# A minibinder against AraD: reading an interface residue by residue

The target was AraD, annotated as a ribulose-5-phosphate 4-epimerase/fuculose-1-phosphate aldolase from Methanonatronarchaeia, or possibly one domain of it: MNKVGDIVKIVKCMGNNSFFPGYSGNISVYEDPLLLISSSGTDLKNITTSDFVFLECRLDSFQLKQRGGGLVPSSETPLHIKTYEKTGPGCILHSHPDYSVVLSEKIDEIEFRSEGALELIGNKIEVLPEFDAGSLELAEKVSDYLKKNEVALVRNHGLFVKTDSLERAVSLTETVERDARQYYLELVIDG

The starting design was a 64-residue minibinder: MDPDLWYLLVDPDNPGQRQLRDPDEQPVREIDAEARRLGFPAVPVVANPTLAEVLAAVEAHRAQ

Predicted structure:
């Protein structure tokens, strides 16, 4: 089980790899009935303990509250909750990896060739259709996909990773982006 | 307030939603002032908690 301080440390270590441009991305950890989730507007590269909101909620009836004065959970909270409802406890890491996102704008799948990606993920990742960030359509599509996959790449948006441990979520995120970069370089060389 | 503990700020109008404060990031007097400004009771929890420990603190507070 992760301590909150360990979650902060792990996420900050990713900040040096340009996974969270601007204020993009979000993270949650769920152990029924408690959801820890990053607040709206959090800079994950500089995340602190105070950037988290703890939600005690029923997964099937959650609504975001619009109250001033306190932190507001991430606008993608519905996606996180829907995924936990369908897949059980764990963690979800959402990032905007540069090569993965750029390729997702142009092609329908990215081929993986490294031994690491083949072992951890498979020989490719499909690009899911584009939906508005924070929309119910995005939440339904991504959560359905994550019932059978640990990683979901969304066109013109980013990567969603659902795993049992944050360390694994980071590893899968880094693996997808590394192979996406290698695939991009292959396309350049062949073109 | 004990600087060796962490604190959950509990929104009384949304008690299912809480925010965590670490005295190493924000001195306890500033946490206390923030809690009073927001009208959010500050519930003590062990330092650097797991989610299970956060839940235990919530449940202990409700029993009062």
């Amino acid at each position: 089980m992760n301590k909150v301080g360990d979650i902060v440390k792990i996420v900050k270590c990713m900040g040096n790899n340009s996974f969270f441009p601007g204020y993009s991305g979000n993270i949650s950890v769920y152990e029924d009935p408690l959801l820890l989730i990053s607040s709206s507007g959090t800079d994950l590269k500089n995340i602190t303990t105070s950037d988290f909101v703890f939600l005690e909620c029923r997964l099937d009836s959650f609504q975001l509250k619009q109250r001033g004065g306190g932190l507001v959970p991430s606008s993608e909270t519905p996606l996180h909750i829907k995924t936990y409802e369908k897949t059980g406890p764990g963690c979800i890491l959402h990032s905007h990896p540069d090569y993965s996102v750029v390729l997702s704008e142009k092609i329908d799948e990215i081929e993986f060739r490294s031994e690491g990606a083949l072992e951890l993920i498979g020989n490719k990742i499909e690009v899911l259709p584009e939906f508005d960030a924070g929309s119910l359509e995005l939440a339904e599509k991504v959560s359905d996909y994550l019932k059978k996959n640990e990683v979901a790449l969304v066109r013109n948006h980013g990567l969603f990773v659902k795993t049992d441990s944050l360390e694994r979520a980071v590893s899968l995120t880094e693996t997808v982006e590394r192979d996406a970069r290698q695939y991009y370089l292959e396309l350049v060389i062949d073109g | 307030m004990d600087p060796d503990l962490w604190y959950l700020l509990v929104d009384p109008d949304n008690p299912g939603q809480r925010q965590l404060r670490d005295p190493d990031e924000q001195p306890v007097r500033e946490i206390d002032a923030e809690a009073r400004r927001l009208g959010f009771p500050a519930v003590p929890v062990v330092a650097n908690p797991t989610l299970a420990e956060v839940l235990a603190a919530v449940e202990a507070h409700r029993a009062q």

The site centered on the target strand containing V53, F54, L55 and E56, which paired with the binder's second strand. Target residues V29, E31, P33, L34 and L36 met the binder's second helix. Around these lay the target's N-terminal segment, its T48–S50 turn and its loop from L64 to L71.

Nothing here rests on binding measurements: all structures and effects were predicted. Each step made replacements in the best binder so far, called the template, and was compared with it.

## The central strand and its surroundings

Step 1 combined L20F/R62F. Binder L20 had rested against target V4, T49 and F54, while R62 formed a salt bridge with target E56. The calculation strongly disfavored the pair. F20 kept the leucine's partners and added target L36, but F62 found no steady contact, and binder R21 and E25 let go of target S50. Crowding by the ring at 20 was one possible cause, though the replacements were not separated.

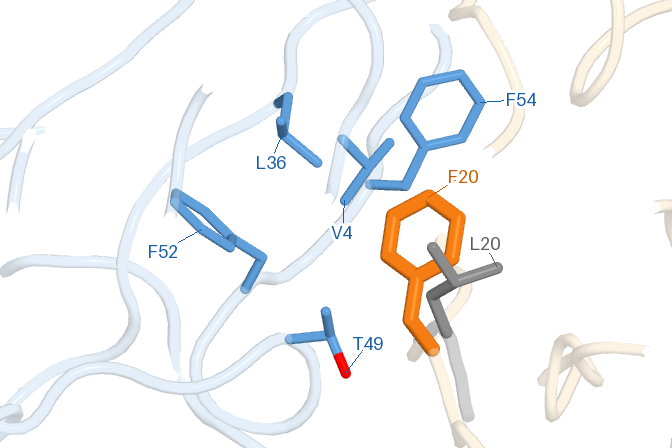
L20F near target V4, L36, T49 and F54, with the old side chain gray, the new one orange and target residues blue. Only one of the repeated predictions is pictured each time, with dashes for its possible hydrogen bonds; the text counts only contacts that most of the models share.

Step 2 tried E25Y. The glutamate had hydrogen-bonded to target T49 and to the backbone of T49 and S50. This variant underperformed in silico. The tyrosine only leaned on target T48, and binder L20 and R21 lost contacts with the same turn. A bulky ring probably could not reproduce the carboxylate's hydrogen bonds.

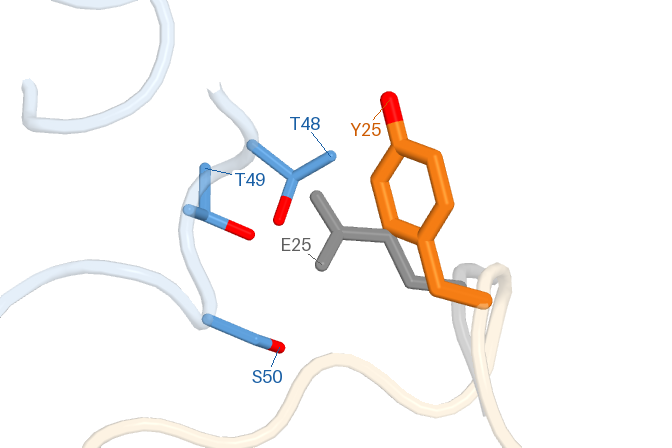
E25Y beside target T48, T49 and S50.

Step 3 introduced L20M/E59R, changing the leucine that touched target V4, T49 and F54 and a glutamate with no steady partner. Predicted affinity was higher, and this became the template. M20 touched only target F54, R59 grazed P33, and binder P49 gained packing on target V4. Flexible methionine may have fitted more easily, or arginine may have suited the acidic surface nearby; neither could be credited alone.

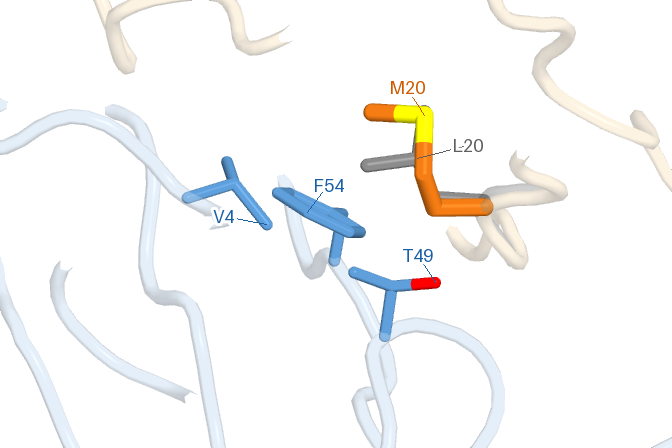
L20M with target V4, T49 and F54.

Step 4 made D11E, at a loop position without a steady target contact. Predicted affinity was essentially unchanged, so the template stayed. E11 brushed target G70 and L71, while binder Q19 lost contacts there and R18 lost its salt bridge to target E56.

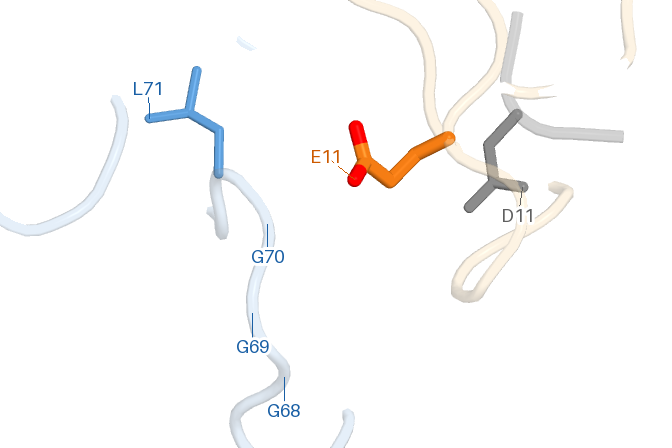
D11E near target G68, G69, G70 and L71.

## The target's N-terminal segment and the binder's second helix

Step 5 tested N48L. The asparagine had lain against target K3 and hydrogen-bonded to the backbone of G5. The replacement was predicted to destabilize the complex severely, and no reliable binding arrangement emerged. Leucine is similar in size but has no polar side-chain group, so the missing hydrogen bond was a likely cause.

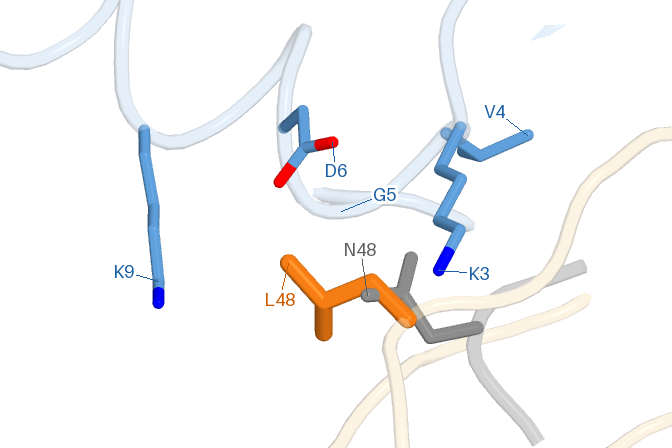
N48L beside target K3, V4, G5, D6 and K9.

Step 6 made L51V, shortening a side chain nestled among target V29, E31, L34 and L36. This was expected to hurt binding. Valine reached the same residues, and binder A52 and L55 even gained contacts, so the contacts did not explain the result. Valine may have filled the space less well, and it is also a poorer helix former.

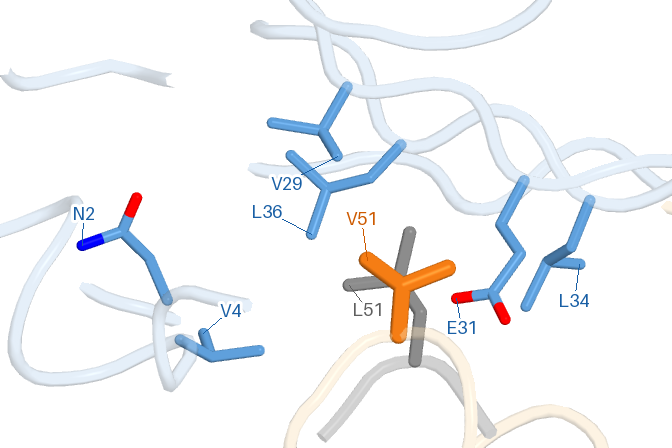
L51V among target V29, E31, L34 and L36.

Step 7 was W6S, in the binder's first strand, where tryptophan had covered target V4 and T49. The variant underperformed badly in silico and could not be placed on the target with confidence. Serine presumably left uncovered the nonpolar surface that the large ring had buried.

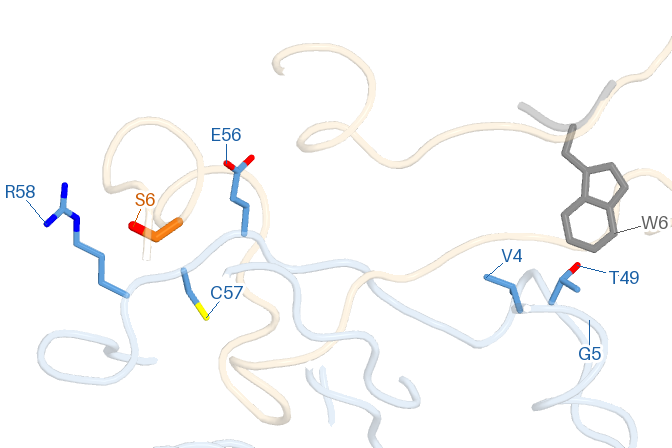
W6S, laid onto the earlier design's pose, near target V4, G5 and T49.

Step 8 tried L55D at a binder helix position touching target P33. The calculation was indifferent. Aspartate still touched P33, suggesting that this contact did not require a hydrophobic side chain.

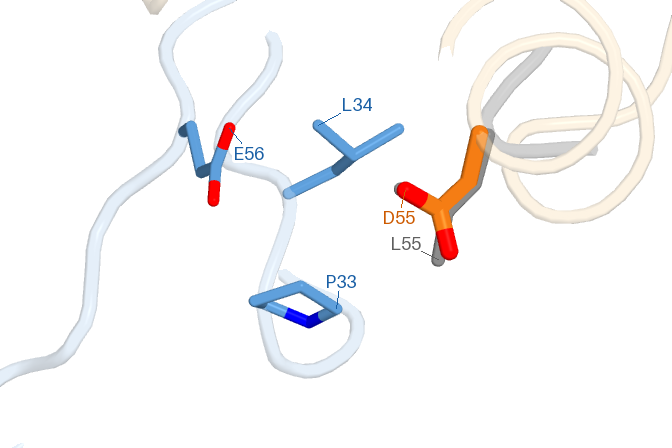
L55D with target P33, L34 and E56.

Step 9 paired L55N/R62D, altering that same contact with target P33 and the arginine bridged to target E56. Again predicted affinity hardly moved. N55 touched target P33 and L34, binder L51 lost L34, and D62 put a negative charge near target E56. Tolerance of this reversal suggested that the salt bridge contributed little, and that its loss alone was unlikely to explain step 1.

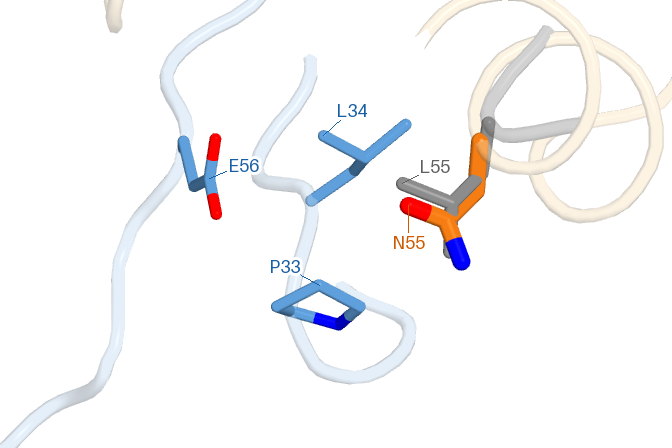
L55N with target P33, L34 and E56.

## The target's turn and glycine-rich loop

Step 10 returned to E25Y, now on the L20M/E59R template, where the glutamate touched target T48 and hydrogen-bonded to T49. The calculation disfavored it here too. Tyrosine kept only the T48 contact, and a new backbone hydrogen bond between binder M20 and target S50 evidently did not compensate. The repeated result supported a role for the glutamate's polar contacts.

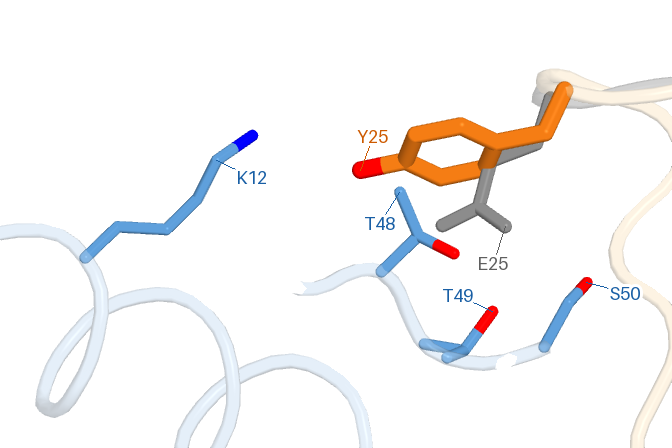
E25Y near target T48, T49 and S50.

Step 11 introduced Q17K. The glutamine had lain across target V53 and L55 and hydrogen-bonded to the backbone of L71. The variant outperformed the template in silico and replaced it. Lysine kept those contacts, reached target L64 and added a hydrogen bond to the backbone of G69, although binder Q19 and E25 lost some contacts. A long nonpolar stem with an amino tip plausibly suited hydrophobic residues bordered by backbone carbonyls.

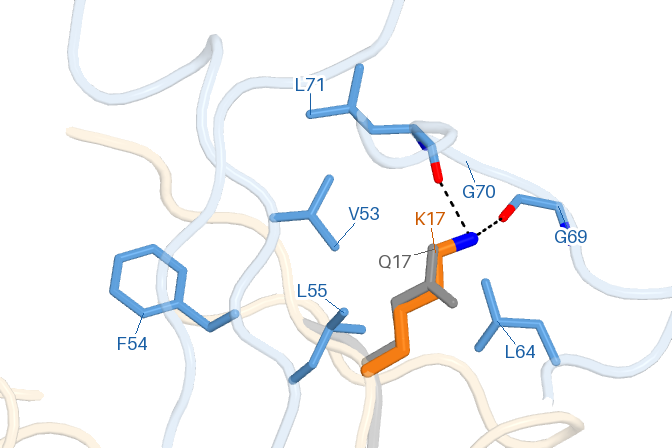
Q17K with target V53, L55, L64, G69 and L71.

Step 12 made D13F, where aspartate only skimmed target K65, R67 and G68. Predicted affinity was far lower, with no dependable model of the complex. Such light contacts did not explain so large an effect; the aspartate may have shaped the binder's loop or complemented the nearby positive charges.

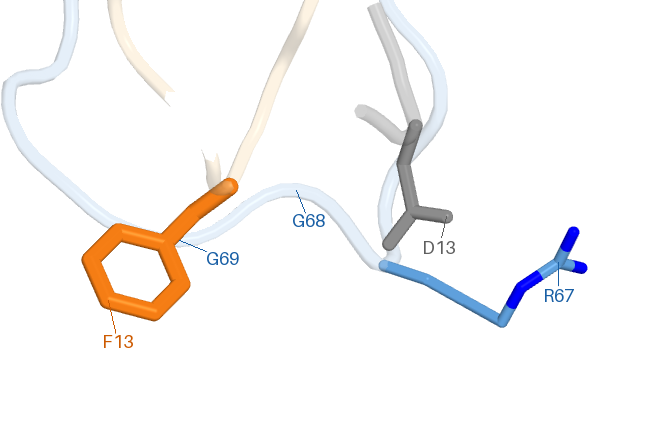
D13F, laid onto the earlier design's pose, near target R67, G68 and G69.

## The hydrophobic patch and the paired strand

Step 13 combined P49Y/L55I. Binder P49 had made a backbone hydrogen bond with target V4, and L55 touched target P33 and E56. The pair was predicted to destabilize the complex greatly, and its position on the target became uncertain. Since position 55 had tolerated other residues, suspicion fell on losing the proline's backbone restraint, but P49Y was not tested alone.

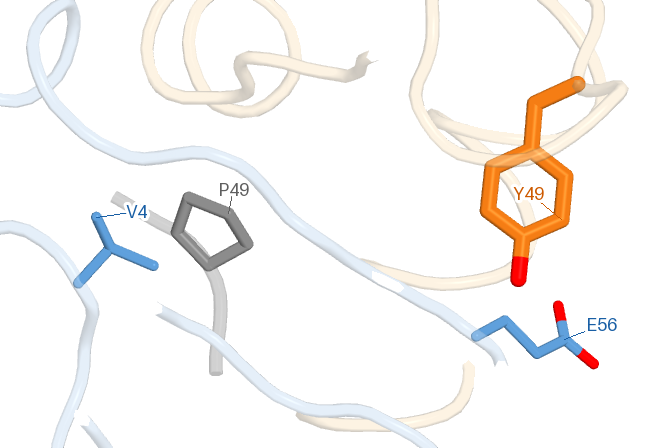
P49Y, laid onto the earlier design's pose, with target V4 and E56.

Step 14 tried L51N at the leucine contacting target V29, E31, L34 and L36. It was disfavored by the calculation. Of these partners, asparagine retained only L34, and binder K17 and F40 lost contact with target G69. Together with the valine result, this suggested that the patch needed both leucine's reach and its nonpolar character.

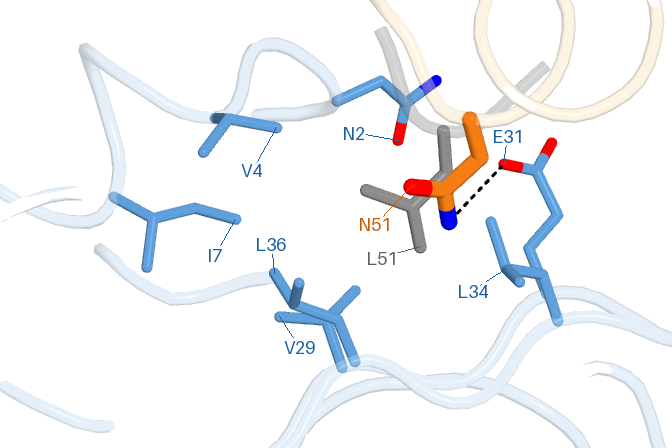
L51N among target V29, E31, L34 and L36.

Step 15 was A52E, at an alanine in marginal contact with target E31. It was expected neither to help nor to hurt, and was not kept. The glutamate remained just as marginal, probably leaving the like charges room to avoid each other.

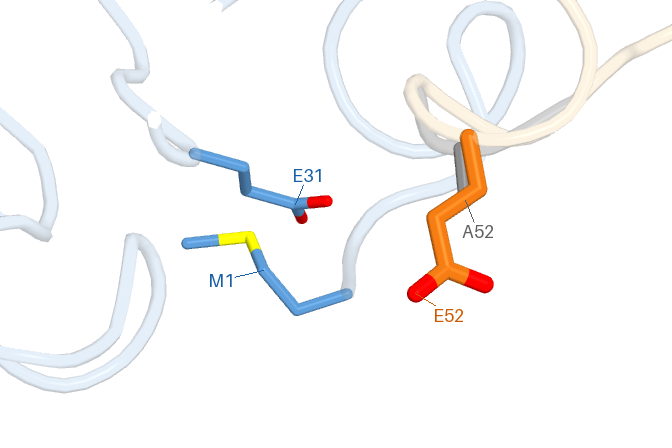
A52E near target M1 and E31.

Step 16 made R18F. The arginine had paired through its backbone with target F54, lain against F54 and E56, and formed a salt bridge with E56. The replacement was favored by the calculation and carried forward. Phenylalanine preserved the backbone pairing and settled against target L34 and F54, while binder L51 gained a backbone hydrogen bond to target N2. Burying nonpolar surface apparently outweighed the salt bridge.

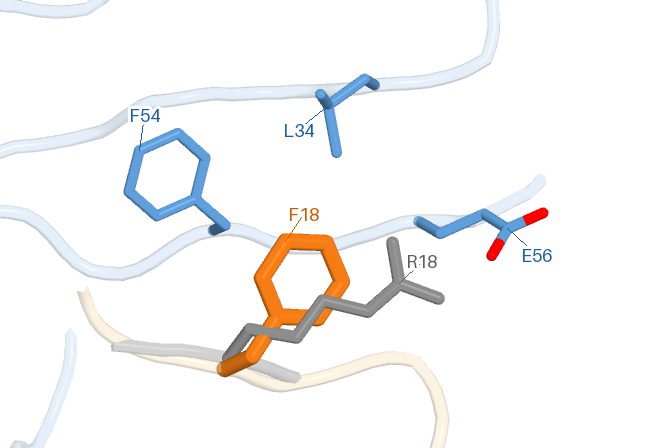
R18F with target L34, F54 and E56.

Step 17 combined N14Q/K17H. Binder N14 had touched target L64 and K65, hydrogen-bonding to the latter's backbone, while K17 spanned target V53, L55 and L64 and bonded to the backbone of G69 and L71. The pair performed about like the template in silico and was set aside. Q14 touched only target R67, and H17 only target L55. New contacts from binder E25 to target T49 and binder N48 to target D6 may have offset the losses.

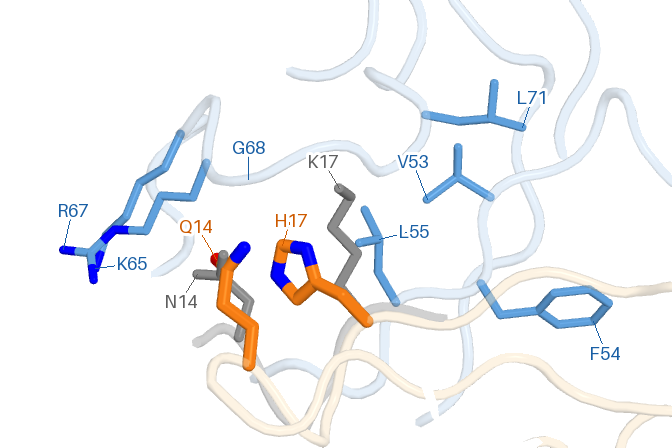
K17H and N14Q near target V53, L55, K65, R67 and L71.

Step 18 tested the reversion K17Q, removing the lysine that reached target L64 and G69. Predicted affinity stayed about level, and the template was retained. Glutamine kept target V53, L55 and L71, and the same E25 and N48 contacts appeared. The advantage of lysine in step 11 therefore seemed uncertain, or dependent on the rest of the binder, which now included F18.

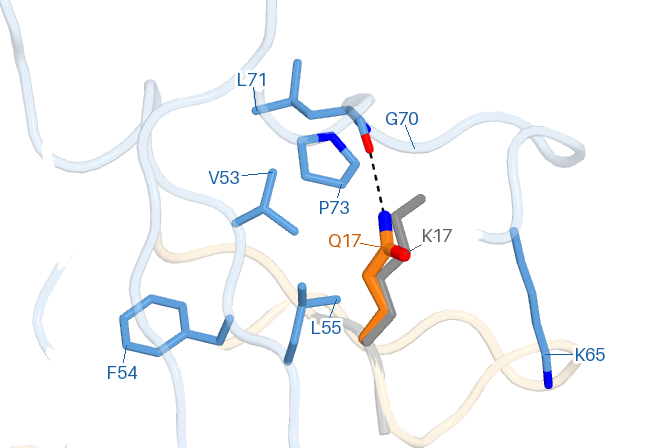
K17Q with target V53, L55, G70 and L71.

## The interface as a whole

The best design came from step 16 and carried Q17K/R18F/L20M/E59R. It far outperformed the starting design in silico, with a confidently modelled interface in which binder R59 also formed a salt bridge with target E56.

Its sequence was: MDPDLWYLLVDPDNPGKFQMRDPDEQPVREIDAEARRLGFPAVPVVANPTLAEVLAAVRAHRAQ

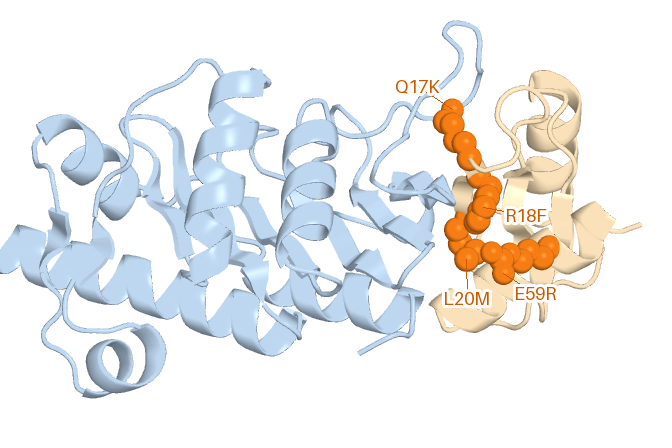
The final complex, with the target pale blue, the binder pale orange and side chains that differ from the start as orange spheres.

The predictions favored a binder strand paired with target F54 and E56, supported by nonpolar side chains: phenylalanine at binder position 18 against target L34 and F54, leucine at 51 against target L34 and L36, and tryptophan at 6 over target V4 and T49. Methionine at 20 and arginine at 59 were favored only as a pair.

Around this core, the calculations preferred hydrogen-bonding side chains, namely binder N48 at target G5 and binder E25 at target T49. Binder D13 and probably P49 were also worth preserving. Position 17 accepted lysine or glutamine, and positions 11, 52, 55 and 62 tolerated the polar or acidic residues tried.

The predictions argued against shrinking binder W6 or L51, making position 51 polar, placing leucine at 48, and putting aromatic rings at 13 or 25. Rings at 20, 49 and 62 remained suspect, having been tried only in disfavored pairs.